Side-chain choices for a minibinder against a streptococcal DUF600 protein

An exposed β-strand offers a binder backbone hydrogen bonds, but almost any sequence can supply those, so the side chains have to suit the surroundings. On this DUF600 family protein from an unclassified Streptococcus, that means helices and loops in which aromatic and aliphatic groups sit among charged ones, many of them acidic.

Target sequence: MTLETKLKSIEKQMIDLALNYANHQVDGVYIYCVTEKYVQSFDLFYRIKDTYIDRHELNHFFDTDKQIDNSSDTVFDMLTKGLEYGEDLQQLCLSYEQSYPTELWIIYDHTSKQWQTTYSYEARYETRPDHVHMTPYEEIEKWFEQAKSQRL

Starting binder, 89 residues: SVIRALILLDNGASLELTIYASGIVVAVYTDKDGDEDVVKYRADTDDSLYDIVREALSQFAKYNGGVDLSEPLEEVEARIAELEFEPEQ

Here is the predicted structure of the unmutated complex.
């Protein structure tokens, strides 16, 4: 199995994690991972039809009998499992003696079951001083706003 | 050995730092509405461990009106000084 095929398998696990959290009641999944050596993060948002939805707001869009479990323990378990998949992706690249991505953006469409992944290899979140105060939270907020305005 | 620090603001927002002797730092940010974010850091030196904690508190302050967190920062830094740091290579 090629490195590319194995990478797509891990991305599918990330997508399945996001779909399971939403009980598959969404049309799109948008995953942002930071997979640097020294900083790791996993977060996501959703789309239902043409509405982009913060993961914290999903239950506002579902009827009472379709509510998801958004308890703190369930959310924490989901986010930490996503962190594990990001680590798996990094270690997979290292096992092939290849450079590993430091960021990934996954866009999944549930109707077509297709997704696209954009990788970056630039380390933006390392703790070395350069006066930039970026966090992964700020990046996914920016991406969420871009998605709404550009209909990603 | 592990350091656990919880910083809770009057508005209900919180930052929980879990700092391991290995240099792993897990930061859990909870906003005033209860929405959580998790960031995991890895320090390979004492200096980077202090830098991570400073950055995490700085970002927490930034999201909460620039609240002064110098006192909790000093307390966490003092606890780091007592930590038997053993980074993973």
């Amino acid at each position: 199995m090629t490195l590319e095929t194995k990478l797509k398998s891990i991305e599918k696990q990330m997508i399945d994690l996001a779909l399971n959290y939403a009980n598959h009641q969404v049309d799109g999944v948008y995953i942002y991972c930071v997979t640097e050596k020294y900083v790791q993060s996993f977060d996501l948002f959703y789309r239902i039809k043409d509405t982009y939805i913060d993961r914290h707001e999903l239950n506002h869009f579902f009827d009472t009998d379709k509510q998801i479990d958004n308890s703190s323990d369930t959310v924490f378990d989901m986010l930490t499992k996503g962190l594990e998949y990001g680590e798996d992706l990094q270690q997979l690249c290292l096992s092939y003696e290849q450079s590993y991505p430091t960021e990934l953006w996954i866009i999944y469409d549930h109707t077509s079951k297709q997704w696209q992944t954009t990788y970056s290899y630039e380390a933006r979140y390392e703790t070395r001083p350069d006066h930039v105060h970026m966090t992964p939270y700020e990046e996914i907020e920016k991406w969420f706003e871009q998605a709404k305005s550009q209909r990603l | 050995s592990v350091i656990r620090a919880l910083i809770l603001l009057d508005n209900g927002a919180s930052l929980e730092l879990t700092i391991y002797a290995s240099g792993i730092v897990v930061a859990v940010y909870t906003d005033k509405d209860g929405d959580e974010d998790v960031v995991k850091y890895r320090a390979d030196t004492d200096d980077s461990l202090y830098d991570i904690v400073r950055e995490a508190l700085s970002q927490f302050a930034k999201y909460n009106g620039g609240v002064d967190l110098s006192e909790p920062l000093e307390e966490v830094e003092a606890r780091i000084a007592e930590l038997e740091f053993e980074p993973e290579q």

The binder pairs its strand 4 with target Y38 and Q40, while its helix 1 lies against target T127, T135, Y137 and E138. All structures and binding effects here come from computational prediction, not measurement.

1. K40R + Y41F, or K40->R + Y41->F as mutations are written from here on, is likely a large setback. In the starting design, binder K40 pairs its backbone with target Q40, and binder Y41 rests against target V39. The mutant cannot be placed reliably on the target, so there are no new contacts to inspect, and neither of these conservative mutations can be blamed alone.

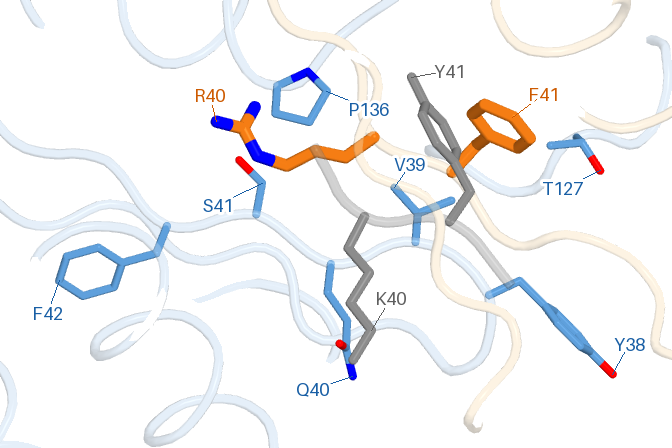
K40->R + Y41->F overlaid on the starting pose near target V39, Q40 and T127, with old side chains gray, new ones orange and target residues blue. Here and below, any dashes link polar atoms that lie close in one sampled model; a bond that most other predictions lack is treated as absent in the text.

2. The binder is altered by K40->L, and its predicted grip is much loosened. Leucine could in principle keep the backbone bond to target Q40, yet no dependable binding mode emerges. That suggests the lysine side chain matters too, perhaps for its charge.

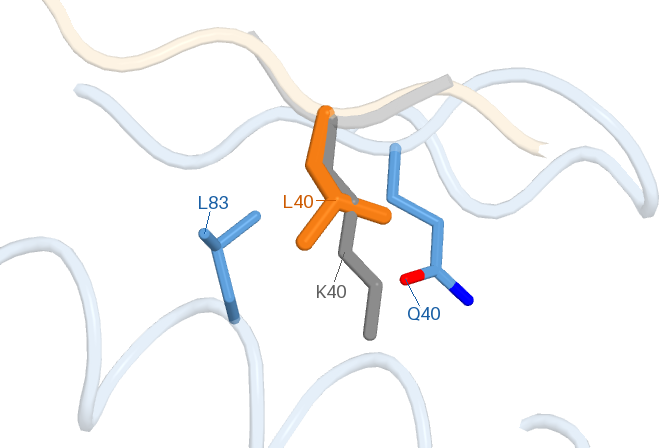
K40->L overlaid on the starting pose, with target Q40 and L83.

3. Carrying K40->S, the complex appears far less stable than with the starting design. Where lysine paired with target Q40, serine leaves the binder's position uncertain. Polarity alone seems insufficient here, since serine has neither lysine's reach nor its charge.

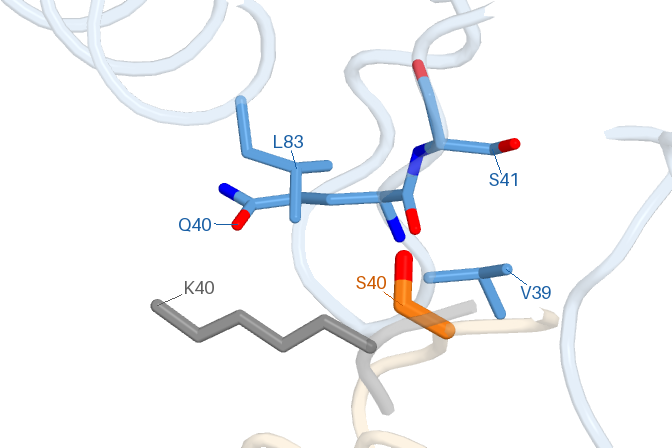
K40->S overlaid on the starting pose, with target V39, Q40, S41 and L83.

4. V38->K + K40->N is likely a major step back. Binder V38 originally sits against target F76, and the mutant has no convincing docked arrangement. Putting a charge on that nonpolar patch could be costly, as could removing one from position 40, but the effects cannot be separated. The starting sequence remains the best design so far.

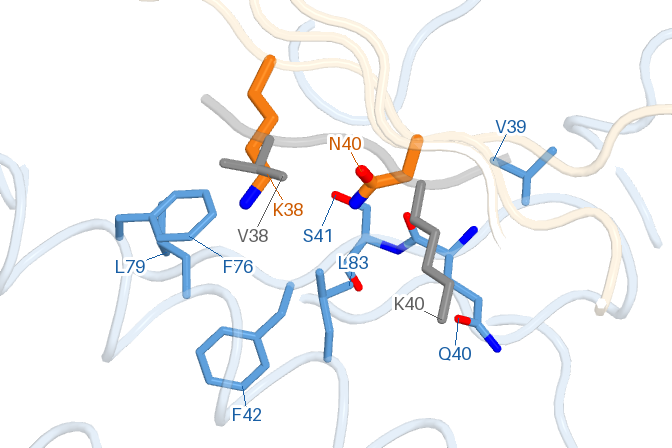
V38->K + K40->N overlaid on the starting pose, with target Q40, F76, L79 and L83.

5. With E36->I + E55->F, the modelled grip tightens greatly. On strand 4, binder residue 36 keeps its backbone bond to target R55 and now also packs against target S72. On helix 1, E55 had no steady target contact, and F55 only grazes target T135. Isoleucine suits a strand, and shedding two carboxylates may help near an acidic target, though each mutation's share is unknown. Both are carried forward.

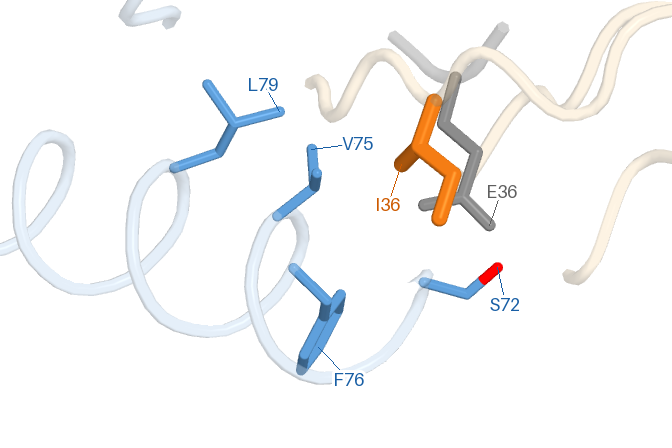
E36->I with target S72, V75, F76 and L79.

6. Carrying Y63->R, the complex appears more stable than with the best design so far. This helix 1 tyrosine hydrogen-bonded to target T135 and E138 and lay against Y137 and E138. Arginine keeps only the Y137 contact, while binder D37 gains packing with target Y137 and binder F55 with target T135. The local losses do not explain a gain, so the neighbours may be settling better. R63 is kept.

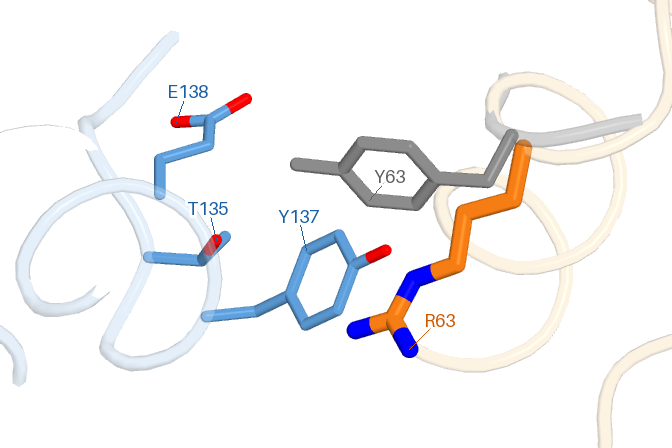
Y63->R with target T135, Y137 and E138.

7. D37->L is likely a setback. This strand 4 aspartate sits near the like charge of target D43 and touches target Y137. Leucine removes the repulsion and keeps the packing, and binder R63 even gains a salt bridge to target E141. The contacts do not explain the loss, although this partly charged spot may prefer a polar group. D37 stays.

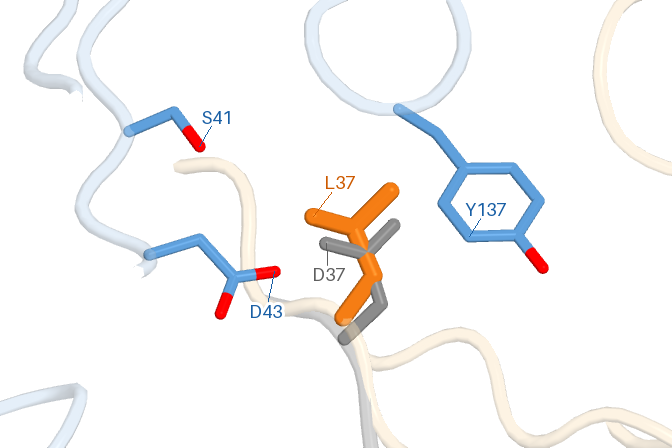
D37->L with target S41, D43 and Y137.

8. The binder takes D35->K, and its predicted hold tightens. Aspartate at this strand 4 position touched and hydrogen-bonded to target H56. Lysine lies along target D54, R55 and H56 and forms a salt bridge with D54, which plausibly outweighs its closeness to the positive R55. Elsewhere, binder D33 gains a backbone bond to target H56, binder R42 bridges to target E87, and binder D37 eases away from target D43 and Y137. K35 is carried forward.

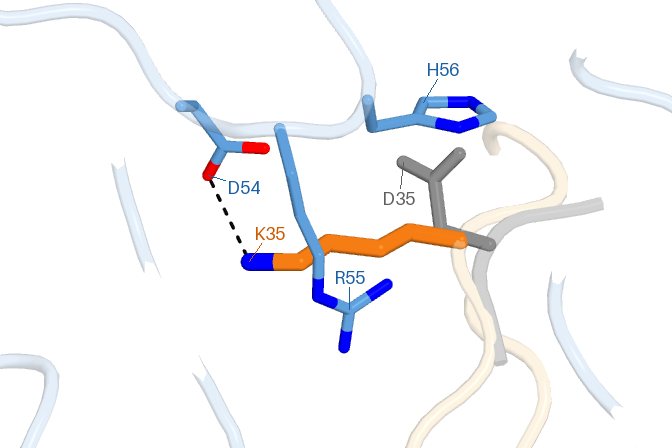
D35->K with target D54, R55 and H56.

9. With R63->D, the complex appears about as stable as with the best design so far. Aspartate still touches target Y137 and adds a hydrogen bond to it, while binder R42 loses its bridge to target E87 and binder F55 its contact with target T127. Since charge reversal is tolerated, positive charge is probably not what made R63 useful. The design keeps R63.

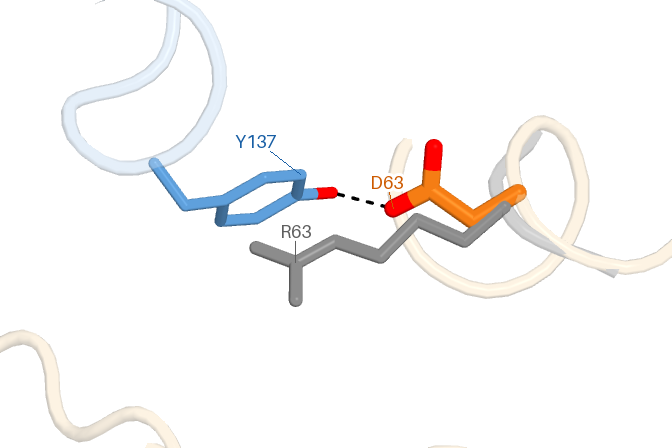
R63->D with target Y137.

10. K40->R + R63->Y is likely a wash. Binder K40 by now has a salt bridge to target E87. Arginine preserves this and the backbone pairing, adding a hydrogen bond to target Q40 and packing with Q40 and L83. Binder Y63 regains its bonds to target T135 and E138. A gain at 40 might offset a loss at 63, but neither is isolated, and neither is kept. R40 is at least tolerable here, so mutant 1 may reflect F41 or the weaker background.

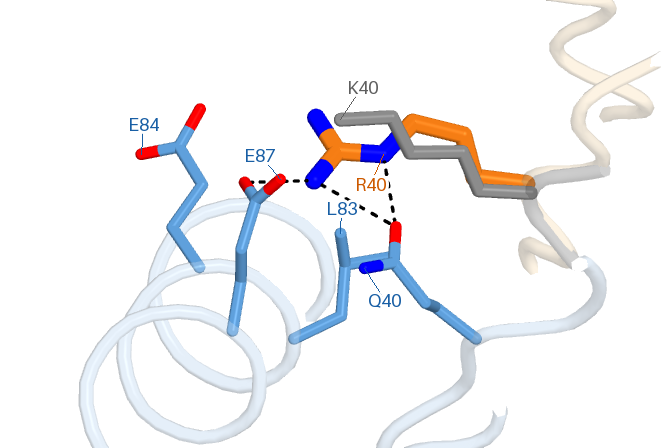
K40->R with target Q40, L83, E84 and E87.

11. The binder is altered by K62->R, and its expected grip stays much as it was. Either side chain reaches from helix 1 to form a salt bridge with target E138, so the charge seems to count for more than the shape. K62 remains.

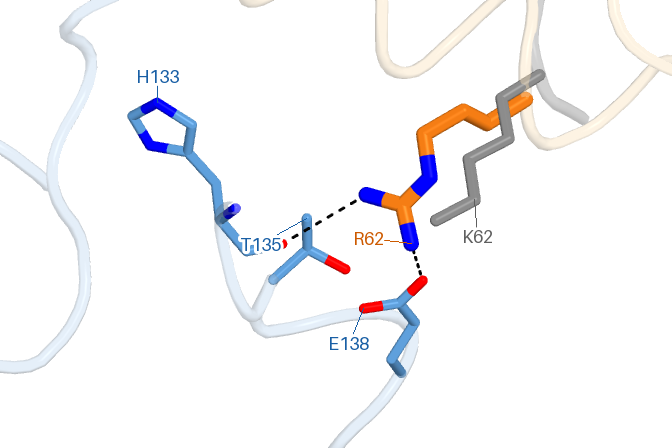
K62->R with target H133, T135 and E138.

12. Carrying K40->S + R42->L, the complex appears far less stable than with the best design so far. The backbone bonds to target Q40 and Y38 survive, and leucine lies against Y38 as arginine did. However, both salt bridges to target E87 disappear. Leaving that glutamate without a partner is a plausible cause, which would mean that strand pairing alone is not enough.

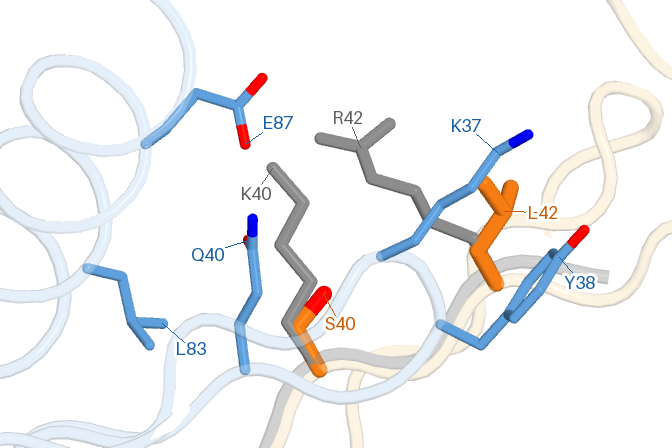
K40->S + R42->L with target Y38, Q40, L83 and E87.

13. I36->V is likely neutral. Valine retains the backbone bond to target R55 and the contact with target S72, and also meets target V75, while binder F55 slips off target T127. Both side chains are nonpolar and β-branched, which may make them interchangeable here. I36 stays.

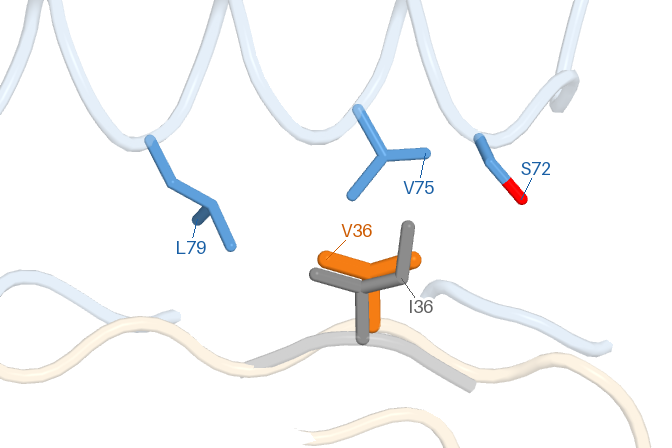
I36->V with target S72, V75 and L79.

14. D37->E leaves the modelled grip about the same. In the best design so far, the aspartate only brushes target D43, R55, L79 and Y137, whereas the longer glutamate packs against Y137. Binder K35 also gains a salt bridge to target E141, without clear benefit. Set beside mutant 7, this hints that polarity matters more here than length. The mutation is not kept.

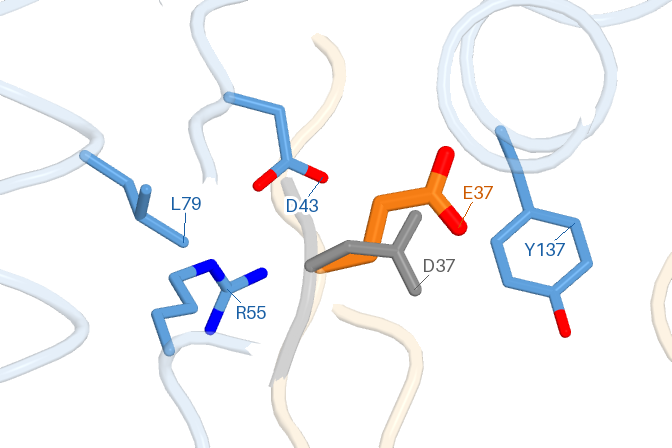
D37->E with target D43, R55, L79 and Y137.

15. With R42->T, the complex appears about as stable as with the best design so far. Threonine keeps the backbone bond and packing with target Y38 but gives up the bridge to target E87. Binder K40 is still present and gains contact with target L83. Compared with mutant 12, this suggests that one cation near E87 can suffice, though threonine may also suit the strand better than leucine. R42 is retained.

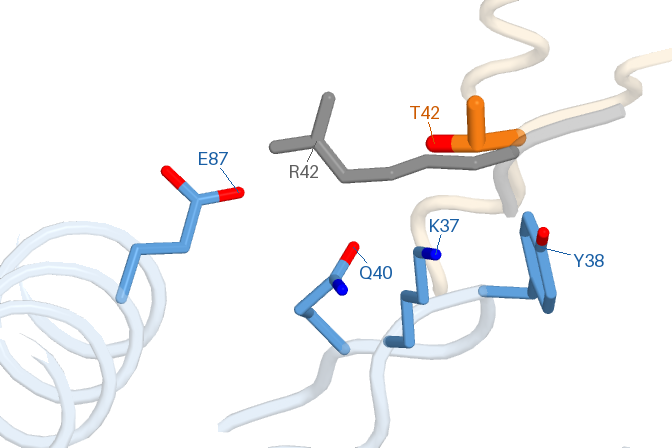
R42->T with target K37, Y38, Q40 and E87.

The best design overall is mutant 8, which carries D35->K + E36->I + E55->F + Y63->R. Its interface is confidently modelled, and it is predicted to bind far better than the start.

Final sequence: SVIRALILLDNGASLELTIYASGIVVAVYTDKDGKIDVVKYRADTDDSLYDIVRFALSQFAKRNGGVDLSEPLEEVEARIAELEFEPEQ

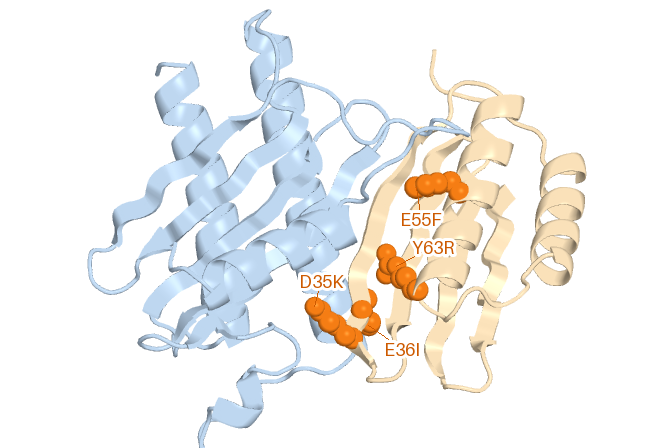
The whole final complex, with the target pale blue, the binder pale orange and the side chains that differ from the start as orange spheres.

The predictions favor a binder whose strand 4 makes backbone bonds from positions 36, 40 and 42 to target R55, Q40 and Y38. Along that strand they favor lysine at 35 beside target D54, a nonpolar β-branched residue at 36, a carboxylate over leucine at 37, and a long cation at 40 facing target E87. Position 42 takes arginine or threonine when K40 is present. Binder V38, on target F76 and L79, and binder Y41, on target V39, are sensible to keep, though neither is varied alone.

On helix 1, the favored design has phenylalanine at 55 against target T127 and T135, a cation at 62 for target E138, and a residue at 63 that touches target Y137, with arginine and aspartate about equal. The main things to avoid are an uncharged residue at 40, the loss of both partners for target E87, and leucine at 37, however attractive its contacts look.